Substitutions in a nanobody against a Polaribacter DUF4174 protein

The surface covered by this nanobody lay on a DUF4174 domain-containing protein from Polaribacter. It ran from a long N-terminal loop, across strands bearing aromatic and aliphatic side chains, to a short helical stretch. Every structure and binding outcome here came from computation, not experiment.

Target sequence: MVFIGQNIEKHQWKHRVLLIFTDDKNADDFKDQIKVLSKEKEGLVERKLGVYQFTKNDFRVDFNEVWTSSNSLHRKYVNINDSFKVLLLGLDGGVKLEQNKVLSLEKLFTIIDGMPMRRSELKRKN

Starting nanobody: EVQLVESGGGLVQPGGSLRLSCAASGFTLDFALYSWVRQAPGKGLEWVATIWFGGSLKDYVDSVQGRFTISRDNAKKSLYLQMNSLRAEDTAVYYCARQSLLSILSGRGFDKRGQGTLVTVSS

Residues were numbered sequentially along each chain, without an antibody scheme. In the starting model, the nanobody's framework lay against the target's loop from F3 to K14, while CDR2 covered target W13, H15 and the neighbouring strands. CDR1 reached target L73 in the helix, and CDR3 rested on target F21, Y77, L87 and L89. Each step was made on the best design so far, called the template, and compared with it.

1. Following T28D and Q99R, the target was predicted to be bound better than by the starting design. In CDR3, Q99 had only grazed target W13, whereas the longer arginine lay against target M1 and hydrogen-bonded to the backbone of G93. In CDR1, T28 had made no lasting contact, and the aspartate just brushed target S72. Binder L105 also exchanged target Y77 for I80, and binder F110 lost a backbone bond to target I4. Arginine is a good donor to backbone carbonyls and seemed the likelier contributor, but the substitutions were not tested apart. Both entered the template.

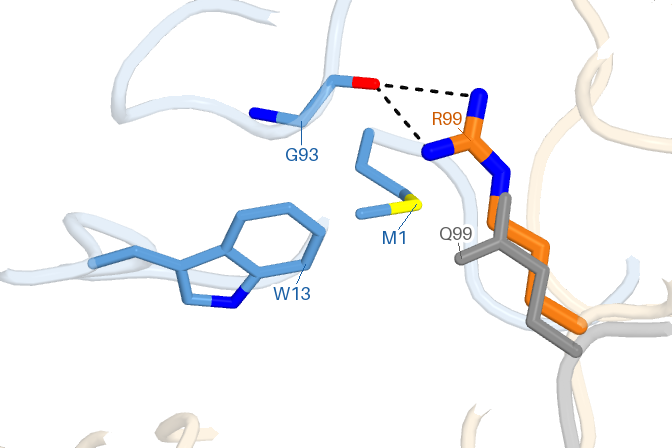
Q99R beside target M1, W13 and G93, with the old side chain gray, the new one orange and target residues blue. Dashes in these pictures mark polar contacts in a single prediction; only those that persist from model to model count as bonds in the text.

2. For the F31P variant, predicted affinity rose relative to the template. The CDR1 phenylalanine had touched target F59, S70, L73 and K76, and the proline kept only L73 in this model, so the contacts did not explain the gain. Proline restricts the backbone and may have steadied CDR1 in a shape suited to the helix. The substitution was carried forward.

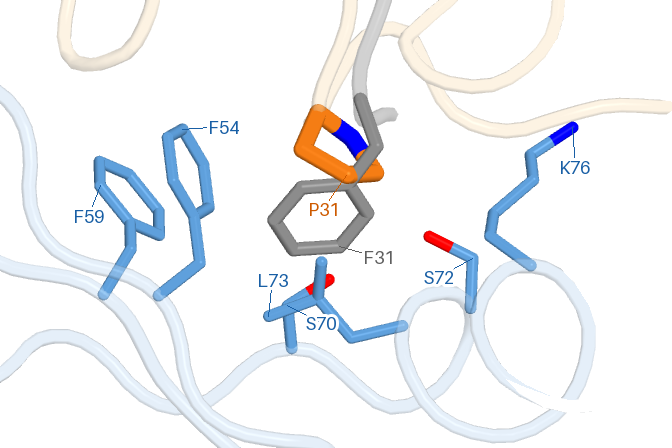
F31P with target F54, F59, S70, S72, L73 and K76.

3. D30G, W52F and F110Y together sent computed affinity sharply up. In CDR2, the smaller ring at 52 stayed on target W13 and V17 but left Y52 and L89. In CDR3, Y110 kept target F3 while giving up M1, I8 and a backbone bond to V2. G30 in CDR1 merely skimmed target S72. Elsewhere, the backbone of binder Y60 gained a hydrogen bond to target K14, and binder L101 reached target V78. Less bulk may have let the nanobody settle more comfortably, though no single substitution could be credited. All three joined the template.

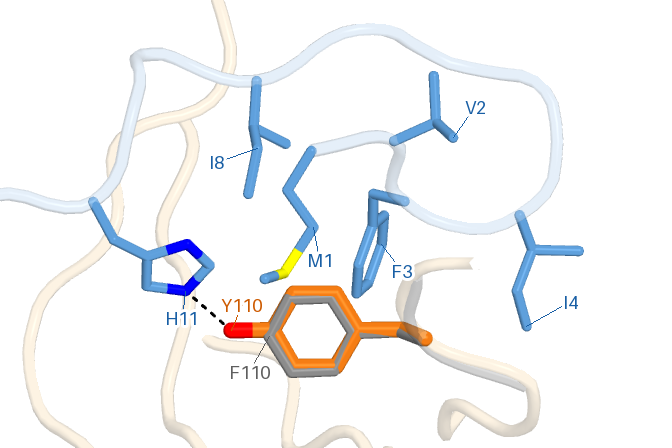
F110Y with target M1, V2, F3, I4, I8 and H11.

4. With P31T, F53Y and D59T, the target was expected to be bound far worse than by the template. The variant could not be placed reliably, so only the old contacts offered clues. Binder P31 had rested on target F59, S70 and L73, and binder F53 on target L19, Y52 and F54. Binder D59 had hydrogen-bonded to the target loop at K14 and H15. Disturbing these separate patches at once probably cost too much, and the template was kept.

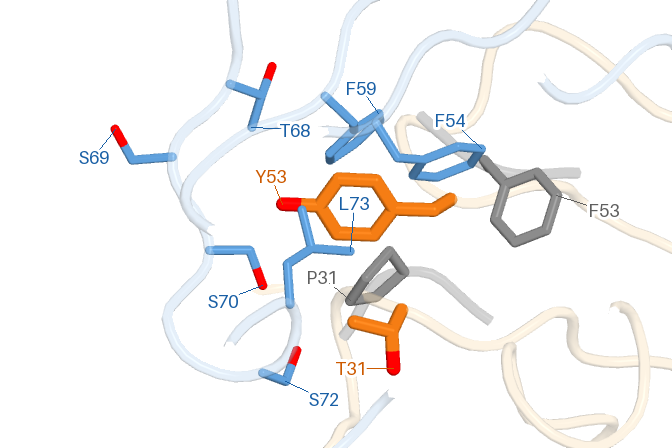
F53Y and P31T, with the variant laid onto the earlier design's pose, near target F54, F59, S70 and L73.

5. For the variant carrying D59Q, L105V and Y110V, modelled affinity fell. In CDR2, Q59 preserved the bonds to the backbone of target K14 and H15 but lost the one to the histidine side chain. In CDR3, V105 still met target F21 and L87, while V110 stayed on target F3 and added a backbone bond to G5. Binder T50 came away from target W13. Either the altered polar contacts or the smaller hydrophobic side chains could have been responsible. None of the substitutions was retained.

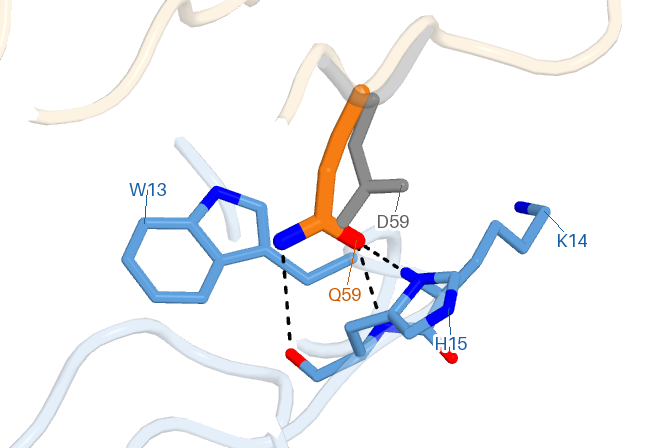
D59Q with target W13, K14 and H15.

6. F53M and R99K drove predicted affinity well down. The CDR2 methionine still touched target Y52 and F54 but missed L19, which the phenylalanine had reached. The CDR3 lysine formed a salt bridge with target E9 in place of arginine's bond to the G93 backbone. Binder L45 and L101 also lost target I8 and V78, respectively. The new charge pair apparently could not make up for these losses, and the template stood.

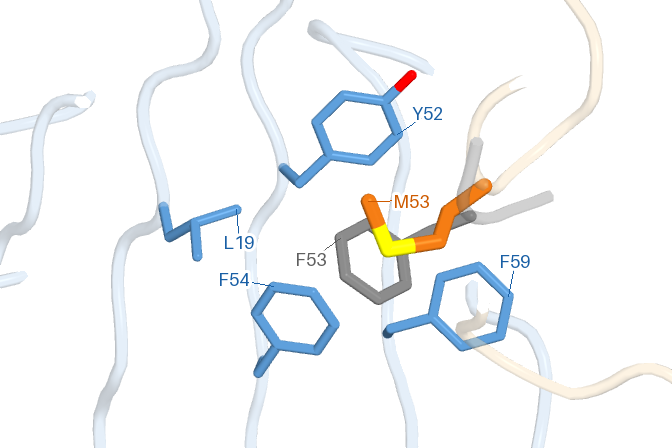
F53M with target L19, Y52, F54 and F59.

7. After G30Y, D59Q and L101F, binding was predicted to be much weaker than the template's. Y30 gave CDR1 a contact with target F59, but its neighbour P31 lost that same partner. Q59 again lacked the bond to the side chain of target H15. In CDR3, F101 kept target F54 and V78 but traded F21 for L73, perhaps because the ring fitted poorly where leucine had met the strands. The larger side chains seemed mainly to redistribute contacts, and the variant was dropped.

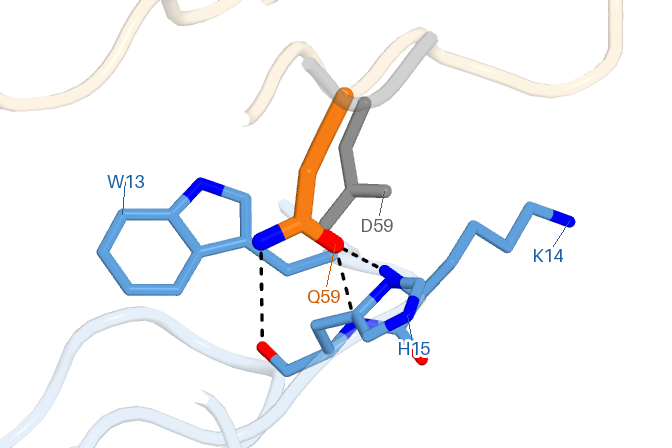
D59Q shown beside target W13, K14 and H15.

8. For the G30D, F52S and S106R variant, computed affinity fell steeply. Serine at 52 gave up the ring's contacts with target W13 and V17 and only brushed target Y52. D30 hydrogen-bonded to target S70, while position 106 in CDR3 had no stable partner before or after. The nanobody shifted, taking binder W47 off target W13 and binder F53 off target L19. Removing a hydrophobic support at 52 was a plausible cause, though it was not isolated. Nothing was carried forward.

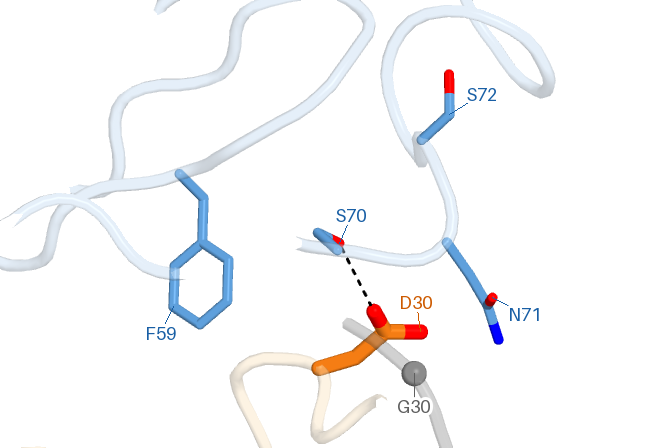
G30D with target F59, S70, N71 and S72.

9. F52H, R99L and Y110I brought modelled affinity a long way down. The more polar H52 left target W13 and V17 to lie against target Y52 and hydrogen-bond to target D62. L99 touched target W13, but its side chain could not donate a bond to G93 as arginine had. I110 remained on target F3. The nanobody again moved, and its W47 lost target H11 and W13, suggesting that the new contacts came at the expense of the original seating. The template was unchanged.

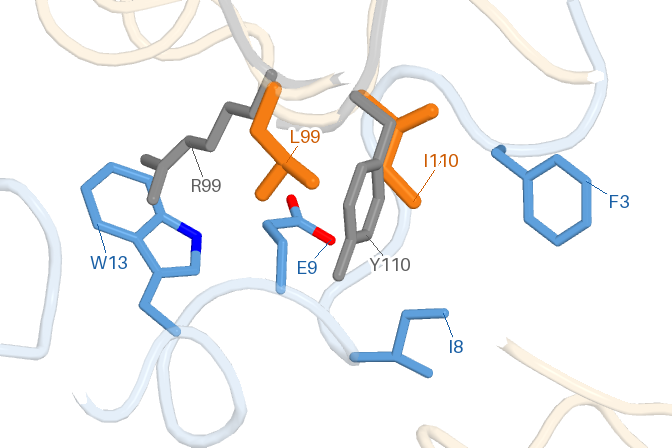
Y110I and R99L, with the old binder laid onto the new pose, near target F3, I8, E9 and W13.

10. Following L57I alone, the target was predicted to be bound less well than by the template. This CDR2 leucine had bridged target H15 in the loop and Y52 on a strand, whereas isoleucine touched only H15. The two side chains are the same size, but isoleucine branches nearer the backbone, which probably left it the wrong shape to span the gap. Leucine stayed.

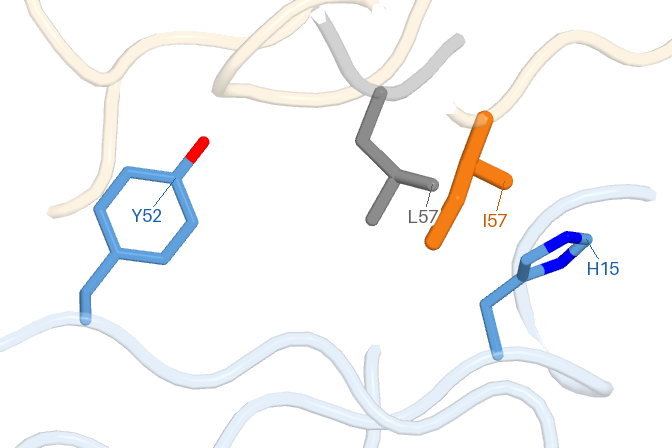
L57I with target H15 and Y52.

11. For the S35H, D59I and L102S variant, expected affinity dropped far below the template's. I59 still touched target W13 but, having no polar side chain, lost the hydrogen bonds to K14 and H15. Binder T50 also parted from target W13. Position 35 in CDR1 made no persistent contact in either form. In CDR3, S102 replaced glancing contacts with a bond to the backbone of target Y77. Leaving the loop's donors without their partner was the likeliest cost, although an internal effect of H35 could not be excluded. The variant was set aside.

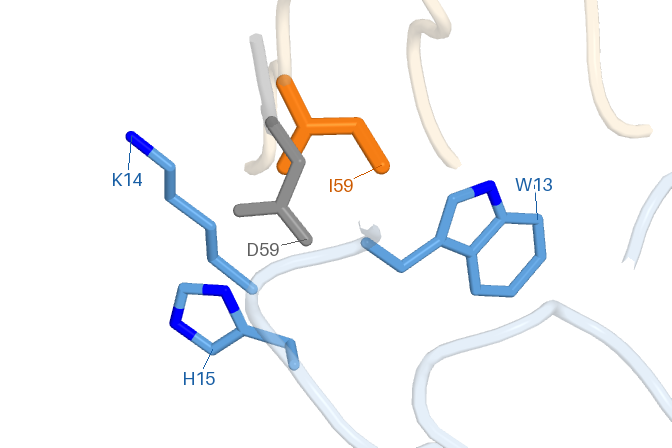
D59I with target W13, K14 and H15.

12. L57G by itself took predicted affinity sharply down. Glycine lost target Y52 and scarcely reached H15. The effect spread along CDR2, as binder T50 lost target W13 and binder D59 no longer packed against target H15. Taken with the milder loss for isoleucine, this suggested that leucine both filled the space between loop and strand and supported its neighbours. The template kept L57.

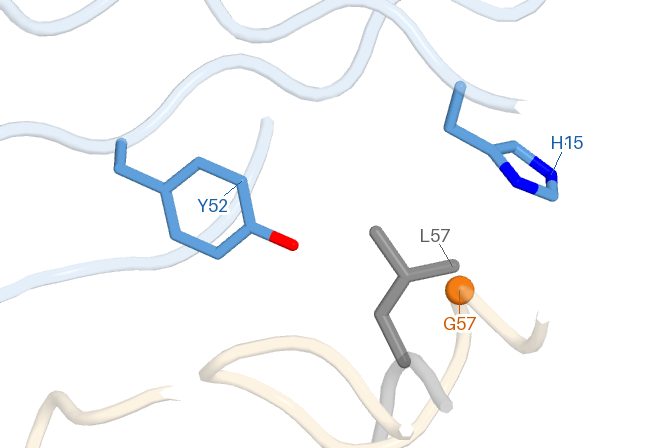
L57G with target H15 and Y52.

13. With F52Y and G109Y, the target was modelled as bound far more weakly. The tyrosine at binder position 52 kept target W13 and V17. In CDR3, where glycine had made no regular contact, Y109 lay against target E9 and G93 and bonded to the backbone of D92. However, binder L57 lost target Y52, and the bonds from binder T50 to target W13 and binder Y60 to target K14 disappeared. Added bulk at either site may have nudged CDR2 out of place. Neither substitution was kept.

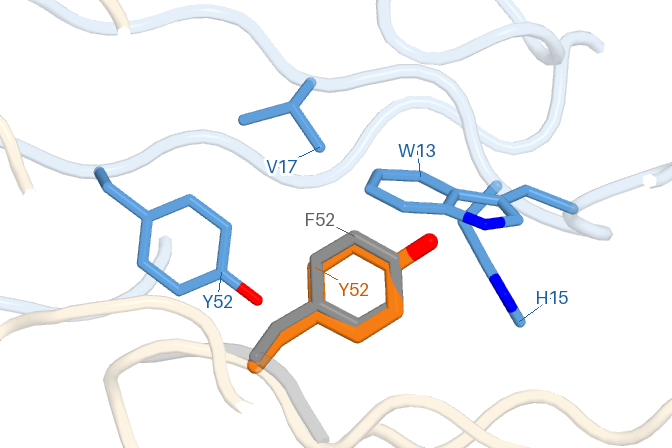
F52Y with target W13, H15, V17 and Y52.

14. For the single F53L variant, predicted affinity fell by a wide margin. Leucine kept target Y52 and F54 but exchanged L19 for F59 and V61, and binder T50 and F52 both came off target W13. Methionine at this position had also missed L19. Hydrophobicity alone therefore seemed insufficient, and the flat, longer phenyl group was probably needed to seat CDR2 on the strands. F53 remained in the template.

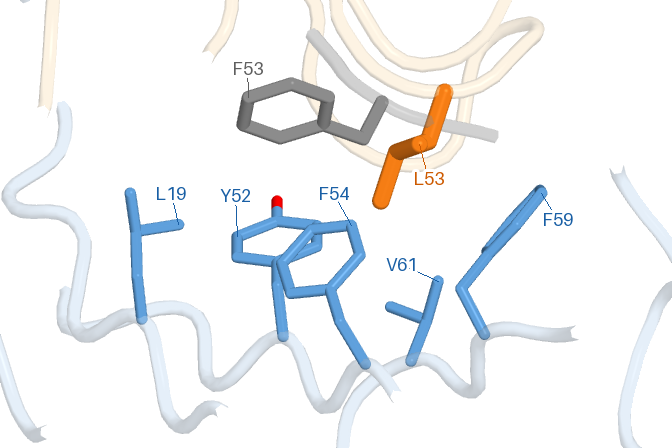
F53L with target L19, Y52, F54, F59 and V61.

15. D59Q on its own moved computed affinity down. Glutamine held the backbone of target K14 and H15 but lost the bond to the H15 side chain, and binder T50 lost its bond to target W13. The short, charged aspartate apparently suited this cluster of donors better than a longer, neutral amide. D59Q had thus probably contributed to the losses in steps 5 and 7, though it did not account for the size of the latter. It was not adopted.

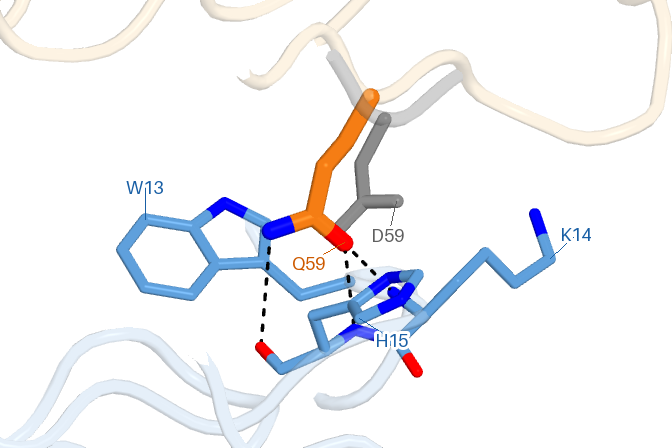
D59Q alongside target W13, K14 and H15.

The best design overall was the template from step 3, carrying T28D, D30G, F31P, W52F, Q99R and F110Y. It was predicted to bind far better than the starting nanobody, and its interface was modelled with confidence.

Final nanobody: EVQLVESGGGLVQPGGSLRLSCAASGFDLGPALYSWVRQAPGKGLEWVATIFFGGSLKDYVDSVQGRFTISRDNAKKSLYLQMNSLRAEDTAVYYCARRSLLSILSGRGYDKRGQGTLVTVSS

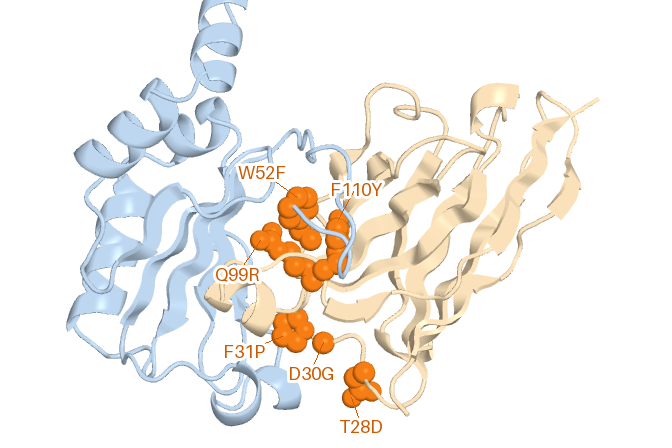
The whole final complex, with the target pale blue, the binder pale orange and side chains that differ from the start as orange spheres.

The predictions favored a binder whose CDR2 held the target's loop and strands together. The clearest evidence, from single substitutions, was for phenylalanine at binder position 53 against target L19, Y52 and F54, leucine at 57 between target H15 and Y52, and aspartate at 59 bonding to target K14 and H15. Proline was likewise preferred to phenylalanine at binder position 31, beside the helix. Combined substitutions pointed less firmly to phenylalanine at 52 on target W13 and V17, arginine at 99 reaching the backbone of target G93, glycine at 30 and tyrosine at 110.

Around these, binder L101, I104 and L105 supplied aliphatic cover for the strands, framework residues including V37, L45 and Y95 surrounded target F3, and binder W47 and T50 held target W13. The predictions disfavored reshaping the side chains at 53, 57 and 59, even conservatively, as well as combinations that put a polar group at 52. New contacts elsewhere did not rescue predicted binding in any variant that loosened the hold of binder T50 or W47 on target W13.